# Editing a Nanobody Against a GCN5-Related N-Acetyltransferase

The target was a GCN5-related N-acetyltransferase from Bacteroidales. Its binding site combined a helical face, neighbouring strands and loops, with many aromatic and aliphatic side chains.

Target sequence: MKYLCMFVAFKIKTNKSEKGEIRKNLTIMKTGKTELPRSTSGADEFFILQGKKQGVRIEGEGYVIREFSYSDCESLAENADNNKIWNNLMDNFPHPYTKQDAFDYISMVKAMPGKPMRFAIEVEGKAVGSIGFGSEGDVERVTAEVGYWIGEKYWGHGIMSKVLEDITEYAFQNFHYEKLYTIVFSTNPASMHVSQKAGYRQEAVLHHAAVKNGHLVDFYYFCKMREHG

Starting nanobody: EVQLVESGGGLVQPGRSLTLSCAASGFTFRRDGMGWYRQAPGKQRELVAAIQGSETYYADSVKGRFTISRDNAKNSIYLQMNSLRPEDTALYYCARFNLQPTYLYVVWGQGTQVTVSS

The predicted pose of the binder on its target:
């Protein structure tokens, strides 16, 4: 078995051969414009083979999306412990963010069975952010919310939009979702741009939906729909 | 603030049953899950069972013997432990969690001791 990774070539037009990087760690997950519905027999065999040894790994240009390791605790805490990140997230996101907070999160994520839904974002060999998705289930079982953060050092480099795009494709390929969405505070236009670059469209604005730092904020609802042929 | 109170631990003989309870108080999000972890002396803490929405998860070592359940009206979860073995001896923690990256938290109870011994 081989790793599934995608080496995005648009940076290659200015840099290097895509062949070596793509082949080195790439396990092709793109087969066309759509792969719905997801085949349970094929998907189950693939995950059984991958789950025995290696798990999910997606390599992009300048980043890797992968399952967490306990060795990630220090770099995650260093990157997450930042007021600018916390200001754009829920109050319950740890603040300060400690190594113990990272350990607690990783231990829970690693304990969950089934297909991975939560991932480290690795840049230059260190976990510097996180992306994941989840569904409310029941009648909402065909929708999932995507959430993410990345260390401030890595903002403004186009990484997060590519990561969001890759995870969006992974979620559609491996789950029965019809819709993925992200909710962005009105005070966070950078994340709105990330969503738009990843092919998400603004579907709604929920006015005065939250309070952050004592101020009313709106929720901007961005979504991407499963493509059907 | 979320607060978790466990009960039901104790000393039992091998092959017997126990039921653990965990009552949660404080604000509750729909996507939050709850579960039971255990830690034996000198061992890594491990997931025993979890419930999130209508889905349940069990560690392989307890499948078929343990059952997690949820009573939303009492904001509580339970762990029915049948056919207990000495290796089930551990401090059992109730946990409440949200695993979204933008909403990262785990709240632990103080734990309840289960000892399975002749």
């Amino acid at each position: 078995m081989k790793y599934l990774c995608m080496f995005v070539a648009f940076k290659i037009k200015t840099n290097k051969s895509e062949k070596g990087e793509i082949r080195k760690n790439l396990t092709i997950m793109k087969t066309g414009k759509t792969e719905l519905p997801r085949s349970t027999s094929g998907a189950d065999e693939f995950f059984i083979l991958q789950g025995k040894k290696q798990g999910v790994r997606i390599e992009g240009e300048g980043y890797v999306i992968r399952e967490f390791s306990y060795s990630d605790c220090e770099s995650l805490a260093e990157n997450a412990d930042n007021n600018k990140i916390w200001n754009n997230l829920m109050d319950n996101f740890p603040h300060p963010y400690t190594k113990q907070d990272a350990f607690d999160y990783i231990s829970m994520v690693k304990a969950m069975p089934g297909k991975p839904m939560r991932f480290a974002i690795e840049v230059e060999g260190k976990a510097v952010g996180s992306i994941g998705f989840g569904s409310e289930g029941d009648v909402e079982r065909v929708t999932a919310e995507v959430g993410y953060w990345i260390g401030e050092k890595y903002w403004g480099h186009g990484i997060m939009s590519k990561v969001l795009e890759d995870i969006t494709e992974y979620a559609f390929q491996n789950f029965h979702y019809e819709k993925l969405y992200t909710i962005v505070f009105s005070t966070n236009p950078a994340s709105m741009h990330v969503s738009q670059k990843a092919g998400y469209r603004q579907e709604a604005v929920l006015h005065h939906a939250a309070v952050k730092n004592g101020h009313l904020v709106d929720f901007y609802y961005f979504c991407k729909m499963r493509e059907h042929g | 603030e979320v607060q978790l109170v466990e009960s039901g631990g104790g000393l039992v003989q091998p092959g017997r049953s126990l039921t653990l309870s965990c009552a949660a108080s404080g604000f509750t999000f729909r996507r939050d899950g709850m579960g039971w972890y255990r830690q034996a002396p000198g061992k890594q803490r491990e997931l025993v069972a979890a419930i999130q929405g209508s889905e349940t998860y069990y560690a392989d070592s307890v499948k078929g013997r343990f059952t997690i359940s949820r009573d939303n009206a009492k904001n509580s979860i339970y762990l029915q432990m049948n056919s207990l073995r000495p290796e089930d001896t551990a401090l059992y923690y109730c946990a409440r969690f949200n695993l979204q990256p933008t909403y990262l938290y785990v709240v632990w109870g103080q734990g309840t001791q289960v000892t399975v011994s002749s």

All structures and binding outcomes were computed predictions, not measurements. Residues were numbered sequentially along each chain, without an antibody numbering scheme. Each trial edited the best binder so far, called the template.

## Trial 1

The edits were F to S at position 29 in CDR1 and T to I at position 102 in CDR3. F29 had no stable contact, while T102 touched target L89, G147 and Y148. The variant was predicted to bind far more avidly and became the template.

The pose shifted, and I102 added target I131 and W149, while S29 remained unengaged. Replacing a hydroxyl with a larger hydrocarbon group probably suited this nonpolar patch, although neither edit was tested alone.

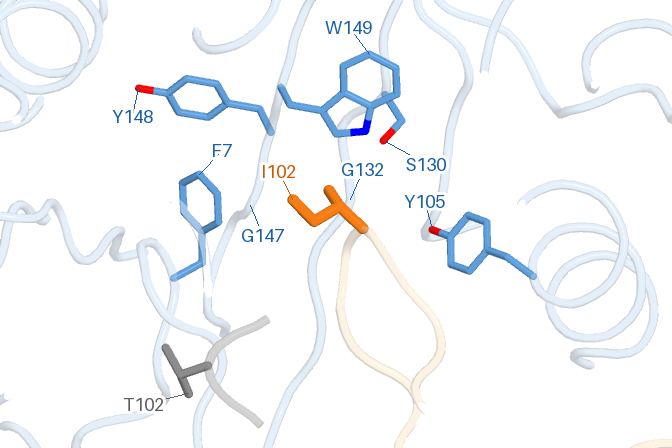
T to I at position 102, with the old side chain (gray) overlaid on the pose of the new (orange), and target residues including Y148 and W149 (blue). Only one of the repeated predictions is pictured each time, with dashes for its possible hydrogen bonds; the text goes by what most predictions agree on, which may be fewer bonds.

## Trial 2

Y to M at position 57 in CDR2 accompanied F to W at position 97 in CDR3. Y57 had rested against target A111, M112 and P113, and F97 against target M108. Were the binder to adopt both, the predicted result would be a loss of binding, so the template stood.

In a shifted pose, M57 lost target M112, and W97 gained no partner. A flat ring at 57 may have covered the helix end better, or tryptophan may have been too bulky.

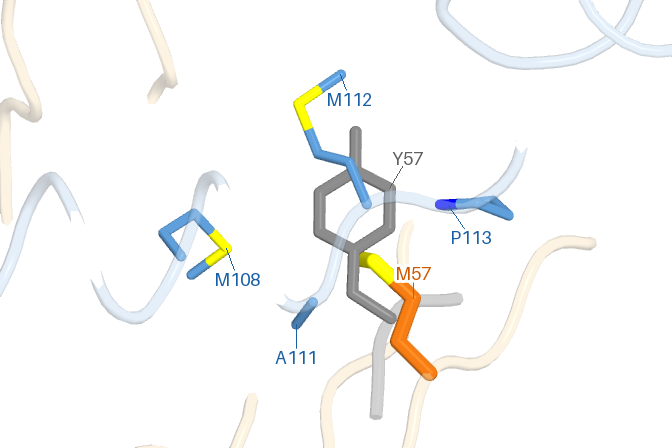
Y to M at position 57, with target M108, A111, M112 and P113.

## Trial 3

CDR3 received P to Q at position 101 and Y to F at position 103. P101 had touched target G132 and F133 and made a backbone hydrogen bond to target Y105; Y103 had covered target M90, N92, F93 and P94. Carrying these edits, the binder was predicted to bind far worse, and both were dropped.

No reliable pose emerged to explain why. Losing proline's rigidity or tyrosine's hydroxyl could have mattered.

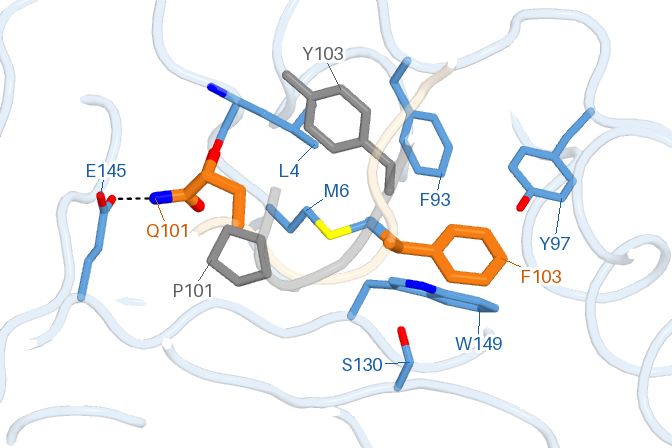
P to Q at position 101 and Y to F at position 103, with target F93, Y97, E145 and W149.

## Trial 4

The edits were F to Y at position 97, beside target M108, and Y to R at position 103, beside the target loop around F93. Under this pair, predicted binding was far worse, and the template was kept.

The binder again could not be placed reliably. Both substitutions of Y103 had now accompanied large losses, suggesting a preference for tyrosine without isolating it.

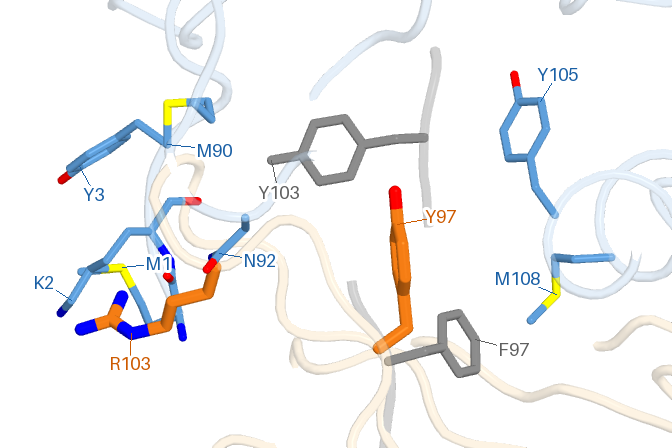
F to Y at position 97 and Y to R at position 103, overlaid on the template's pose, with target M90, N92 and M108.

## Trial 5

P to Y at position 101 came with I to N at position 102. Both old residues had lain against the target strands, around G132 and W149 respectively. With these edits, predicted binding was essentially unaffected, and the template remained.

Y101 additionally reached target G134 and E145 and formed a backbone hydrogen bond with G132. N102 lost target L89 and I131 but hydrogen-bonded to Y148 and W149. The new interactions plausibly offset the lost nonpolar packing.

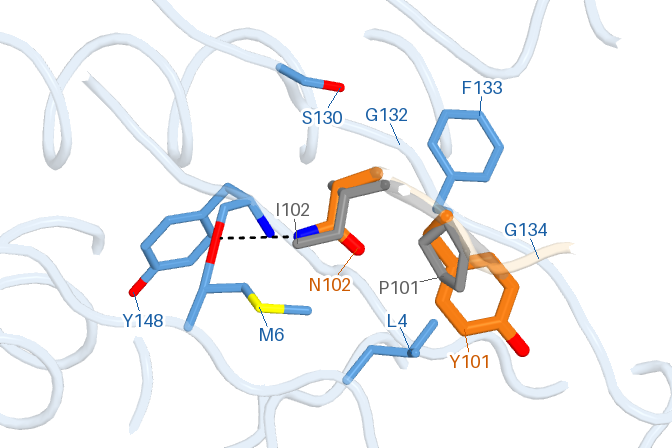
P to Y at position 101 and I to N at position 102, with target G132, F133, G134 and Y148.

## Trial 6

The edits were Q to D at position 52 in CDR2 and Y to D at position 105 in CDR3. Q52 had no lasting contact, and binder Y105 touched target N92. The variant was expected to bind more avidly and became the template.

D105 kept that contact and added a hydrogen bond to it, while D52 found no partner. A carboxylate accepting a bond from asparagine was the likeliest explanation, though the edits were not separated.

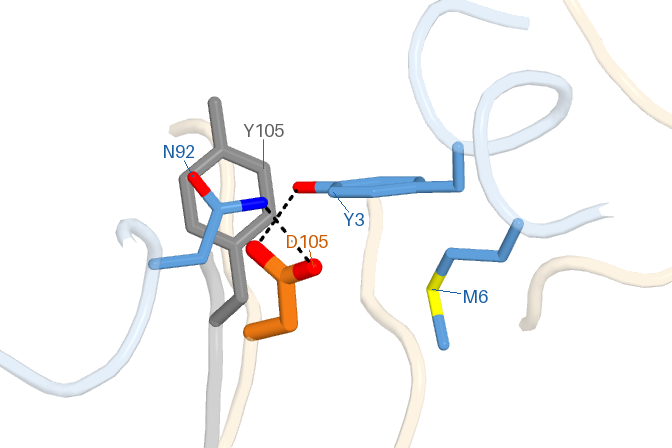
Y to D at position 105, with target Y3, M6 and N92.

## Trial 7

D to A at position 32 in CDR1 accompanied Y to F at position 58 in CDR2. D32 had no regular partner, and Y58 only grazed target A111. Were the binder to take these on, the expected result would be no appreciable change. Neither was retained.

A32 and F58 stayed equally peripheral, suggesting that the removed charge and hydroxyl contributed little.

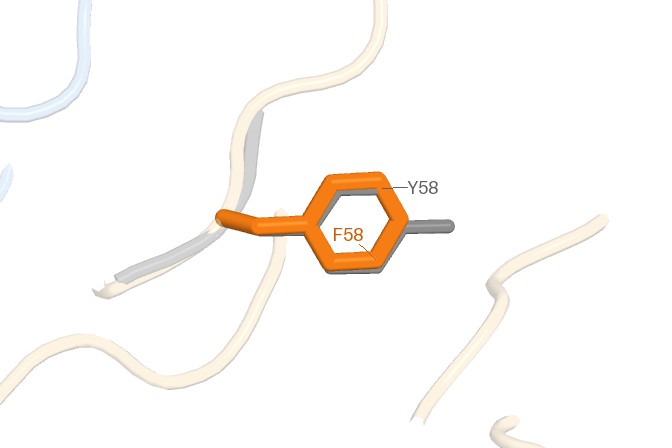
Y to F at position 58, with no target residue near enough to draw.

## Trial 8

CDR3 received L to Y at position 104 and V to L at position 106. L104 had nestled against target D104, Y105 and M108; V106 was unengaged. In the prediction, these edits greatly weakened binding, and they were discarded.

Y104 left target M108, reached F93 and P94, and hydrogen-bonded to D101. L106 met target D104. The pose shifted, and binder L99 lost target Y105 and M108. The larger side chains may have gained contacts at the expense of the existing fit on the helix.

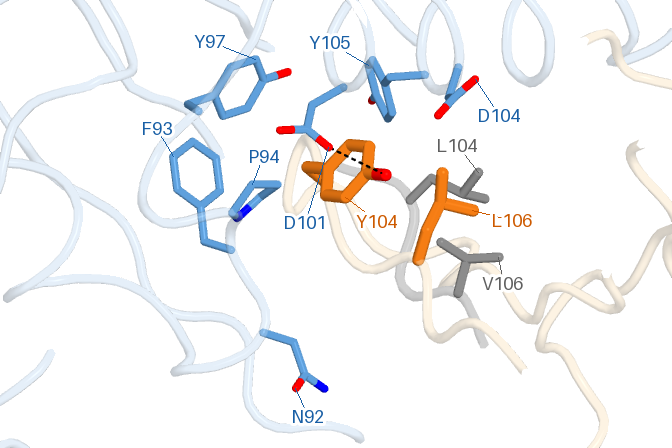
L to Y at position 104 and V to L at position 106, with target F93, P94, D101 and D104.

## Trial 9

The edits were Y to W at position 58, which skimmed target A111, and I to Q at position 102, which touched target L89, I131, G147, Y148 and W149. Carrying both, the binder was modelled as binding far worse, so the template stood.

In a different pose, W58 had no stable contact. Q102 hydrogen-bonded to target E145 but kept only G147 from the former patch, which its long polar side chain probably fitted poorly.

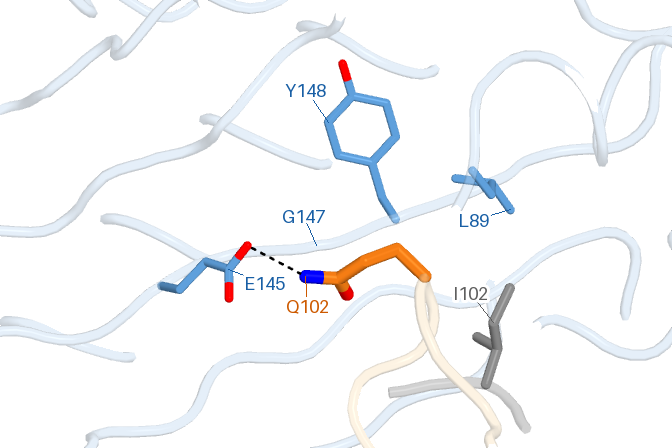
I to Q at position 102, with the old binder overlaid on the new pose beside target L89, E145, G147 and Y148.

## Trial 10

T to I at position 28, an unengaged CDR1 site, accompanied I to V at position 102, on the strand patch. Under these edits, computed binding was about the same, and the template was kept.

The pose shifted, with I28 still unengaged. V102 lost target L89 and Y148, gained S130, and retained I131, G147 and W149. The smaller branched side chain apparently preserved enough packing.

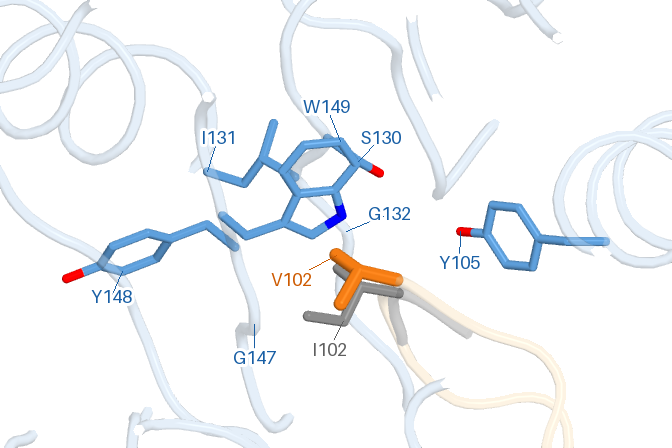
I to V at position 102, with target S130, I131, G147 and W149.

## Trial 11

The edits were F to W at position 27 in CDR1, which touched target M1, and D to F at position 105, which hydrogen-bonded to target N92. The variant was predicted to bind less avidly and was set aside.

In a shifted pose, W27 lost its contact, F105 touched target N92 without a hydrogen bond, and binder L99 lost its backbone bond to target R118. Any of these could have contributed.

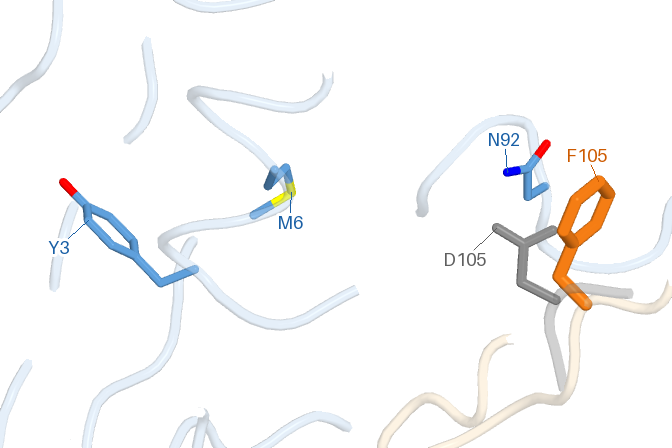
D to F at position 105, with target Y3, M6 and N92.

## Trial 12

L to I at position 99 in CDR3 came with D to E at position 105. L99 had contacted target Y105, M108, M112 and R118, and D105 target N92. Were the binder to adopt these, the computed result would be weaker binding, so neither was kept.

I99 added target V109, and E105 retained the hydrogen bond but lost its close packing. The pose shifted, and binder Y37, L47 and A50 lost helix contacts. Side-chain shape seemed to matter even with chemistry conserved.

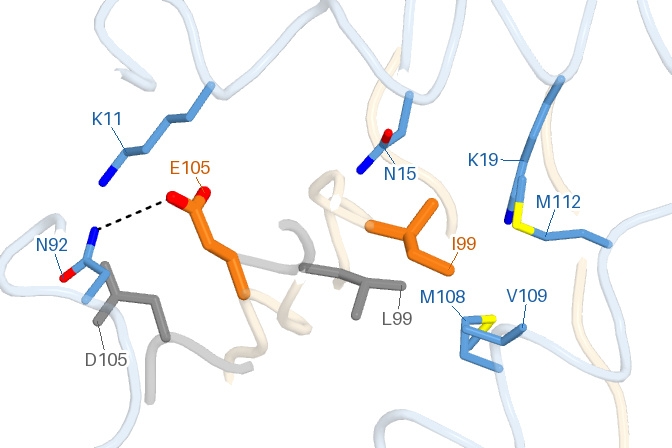
L to I at position 99 and D to E at position 105, with target N92, M108, V109 and M112.

## Trial 13

The edits were I to T at position 102, on the strand patch, and D to Y at position 105, beside target N92. As modelled, they greatly weakened binding, and the template remained.

The pose changed. T102 lacked target I131 and W149, and binder Y105 lacked the hydrogen bond to target N92. Because S29 and D52 were still present, this reversion supported the joint importance of I102 and D105.

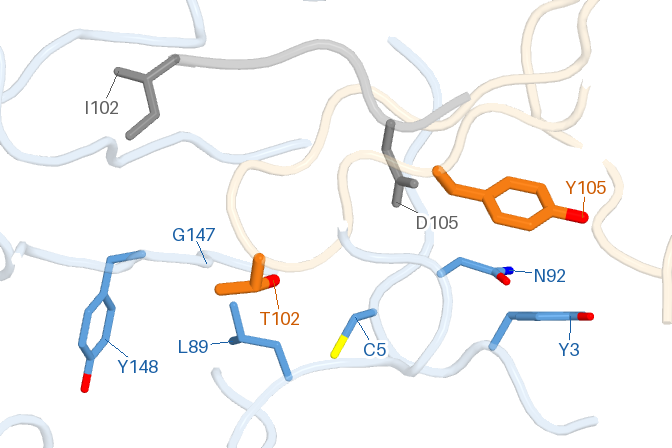
I to T at position 102 and D to Y at position 105, with the old binder overlaid on the new pose beside target L89, N92 and Y148.

## Trial 14

CDR3 received F to N at position 97 and L to S at position 99. Both old residues had leaned on the target helix around M108. Carrying these edits, the binder was predicted to bind far worse, and they were dropped.

No dependable pose was available, but small polar side chains plausibly failed to cover this hydrophobic face.

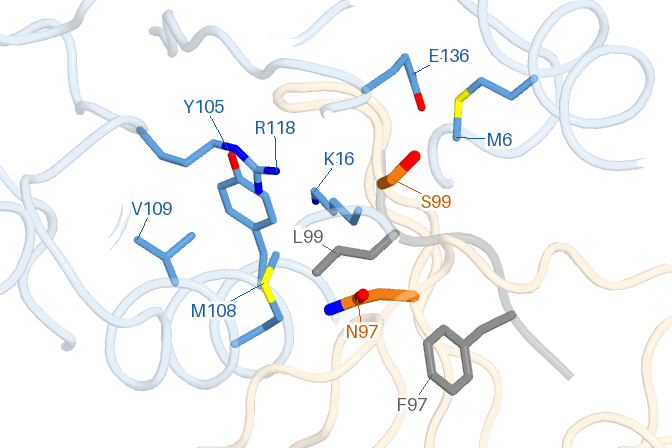
F to N at position 97 and L to S at position 99, with target Y105, M108, V109 and R118.

## The resulting design

The best design came from trial 6 and was predicted to bind far better than the start. It carried F to S at position 29, Q to D at position 52, T to I at position 102 and Y to D at position 105.

Final sequence: EVQLVESGGGLVQPGRSLTLSCAASGFTSRRDGMGWYRQAPGKQRELVAAIDGSETYYADSVKGRFTISRDNAKNSIYLQMNSLRPEDTALYYCARFNLQPIYLDVVWGQGTQVTVSS

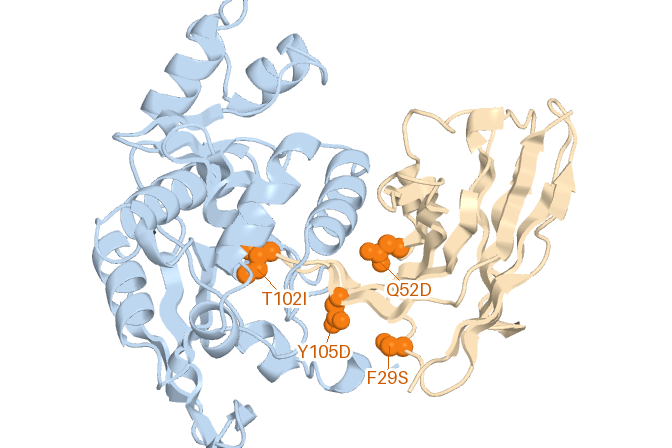
The final complex, with the target pale blue, the binder pale orange and the changed side chains as orange spheres.

CDR3 carried most of the interface, supported by binder Y57 and framework residues including Y37, R45 and L47. The predictions favored hydrophobic F97, L99 and L104 against the helix around target M108, tyrosine at 103 against the loop, and a short hydrogen-bond acceptor, aspartate, at 105 beside target N92. At 102 they favored residues that reached target W149: isoleucine, valine, or asparagine when paired with Y101.

With the caution that every edit was tested in a pair, the predictions favored avoiding small polar residues at 97 and 99, threonine or glutamine at 102, replacement of Y103, and added bulk at 104 through 106.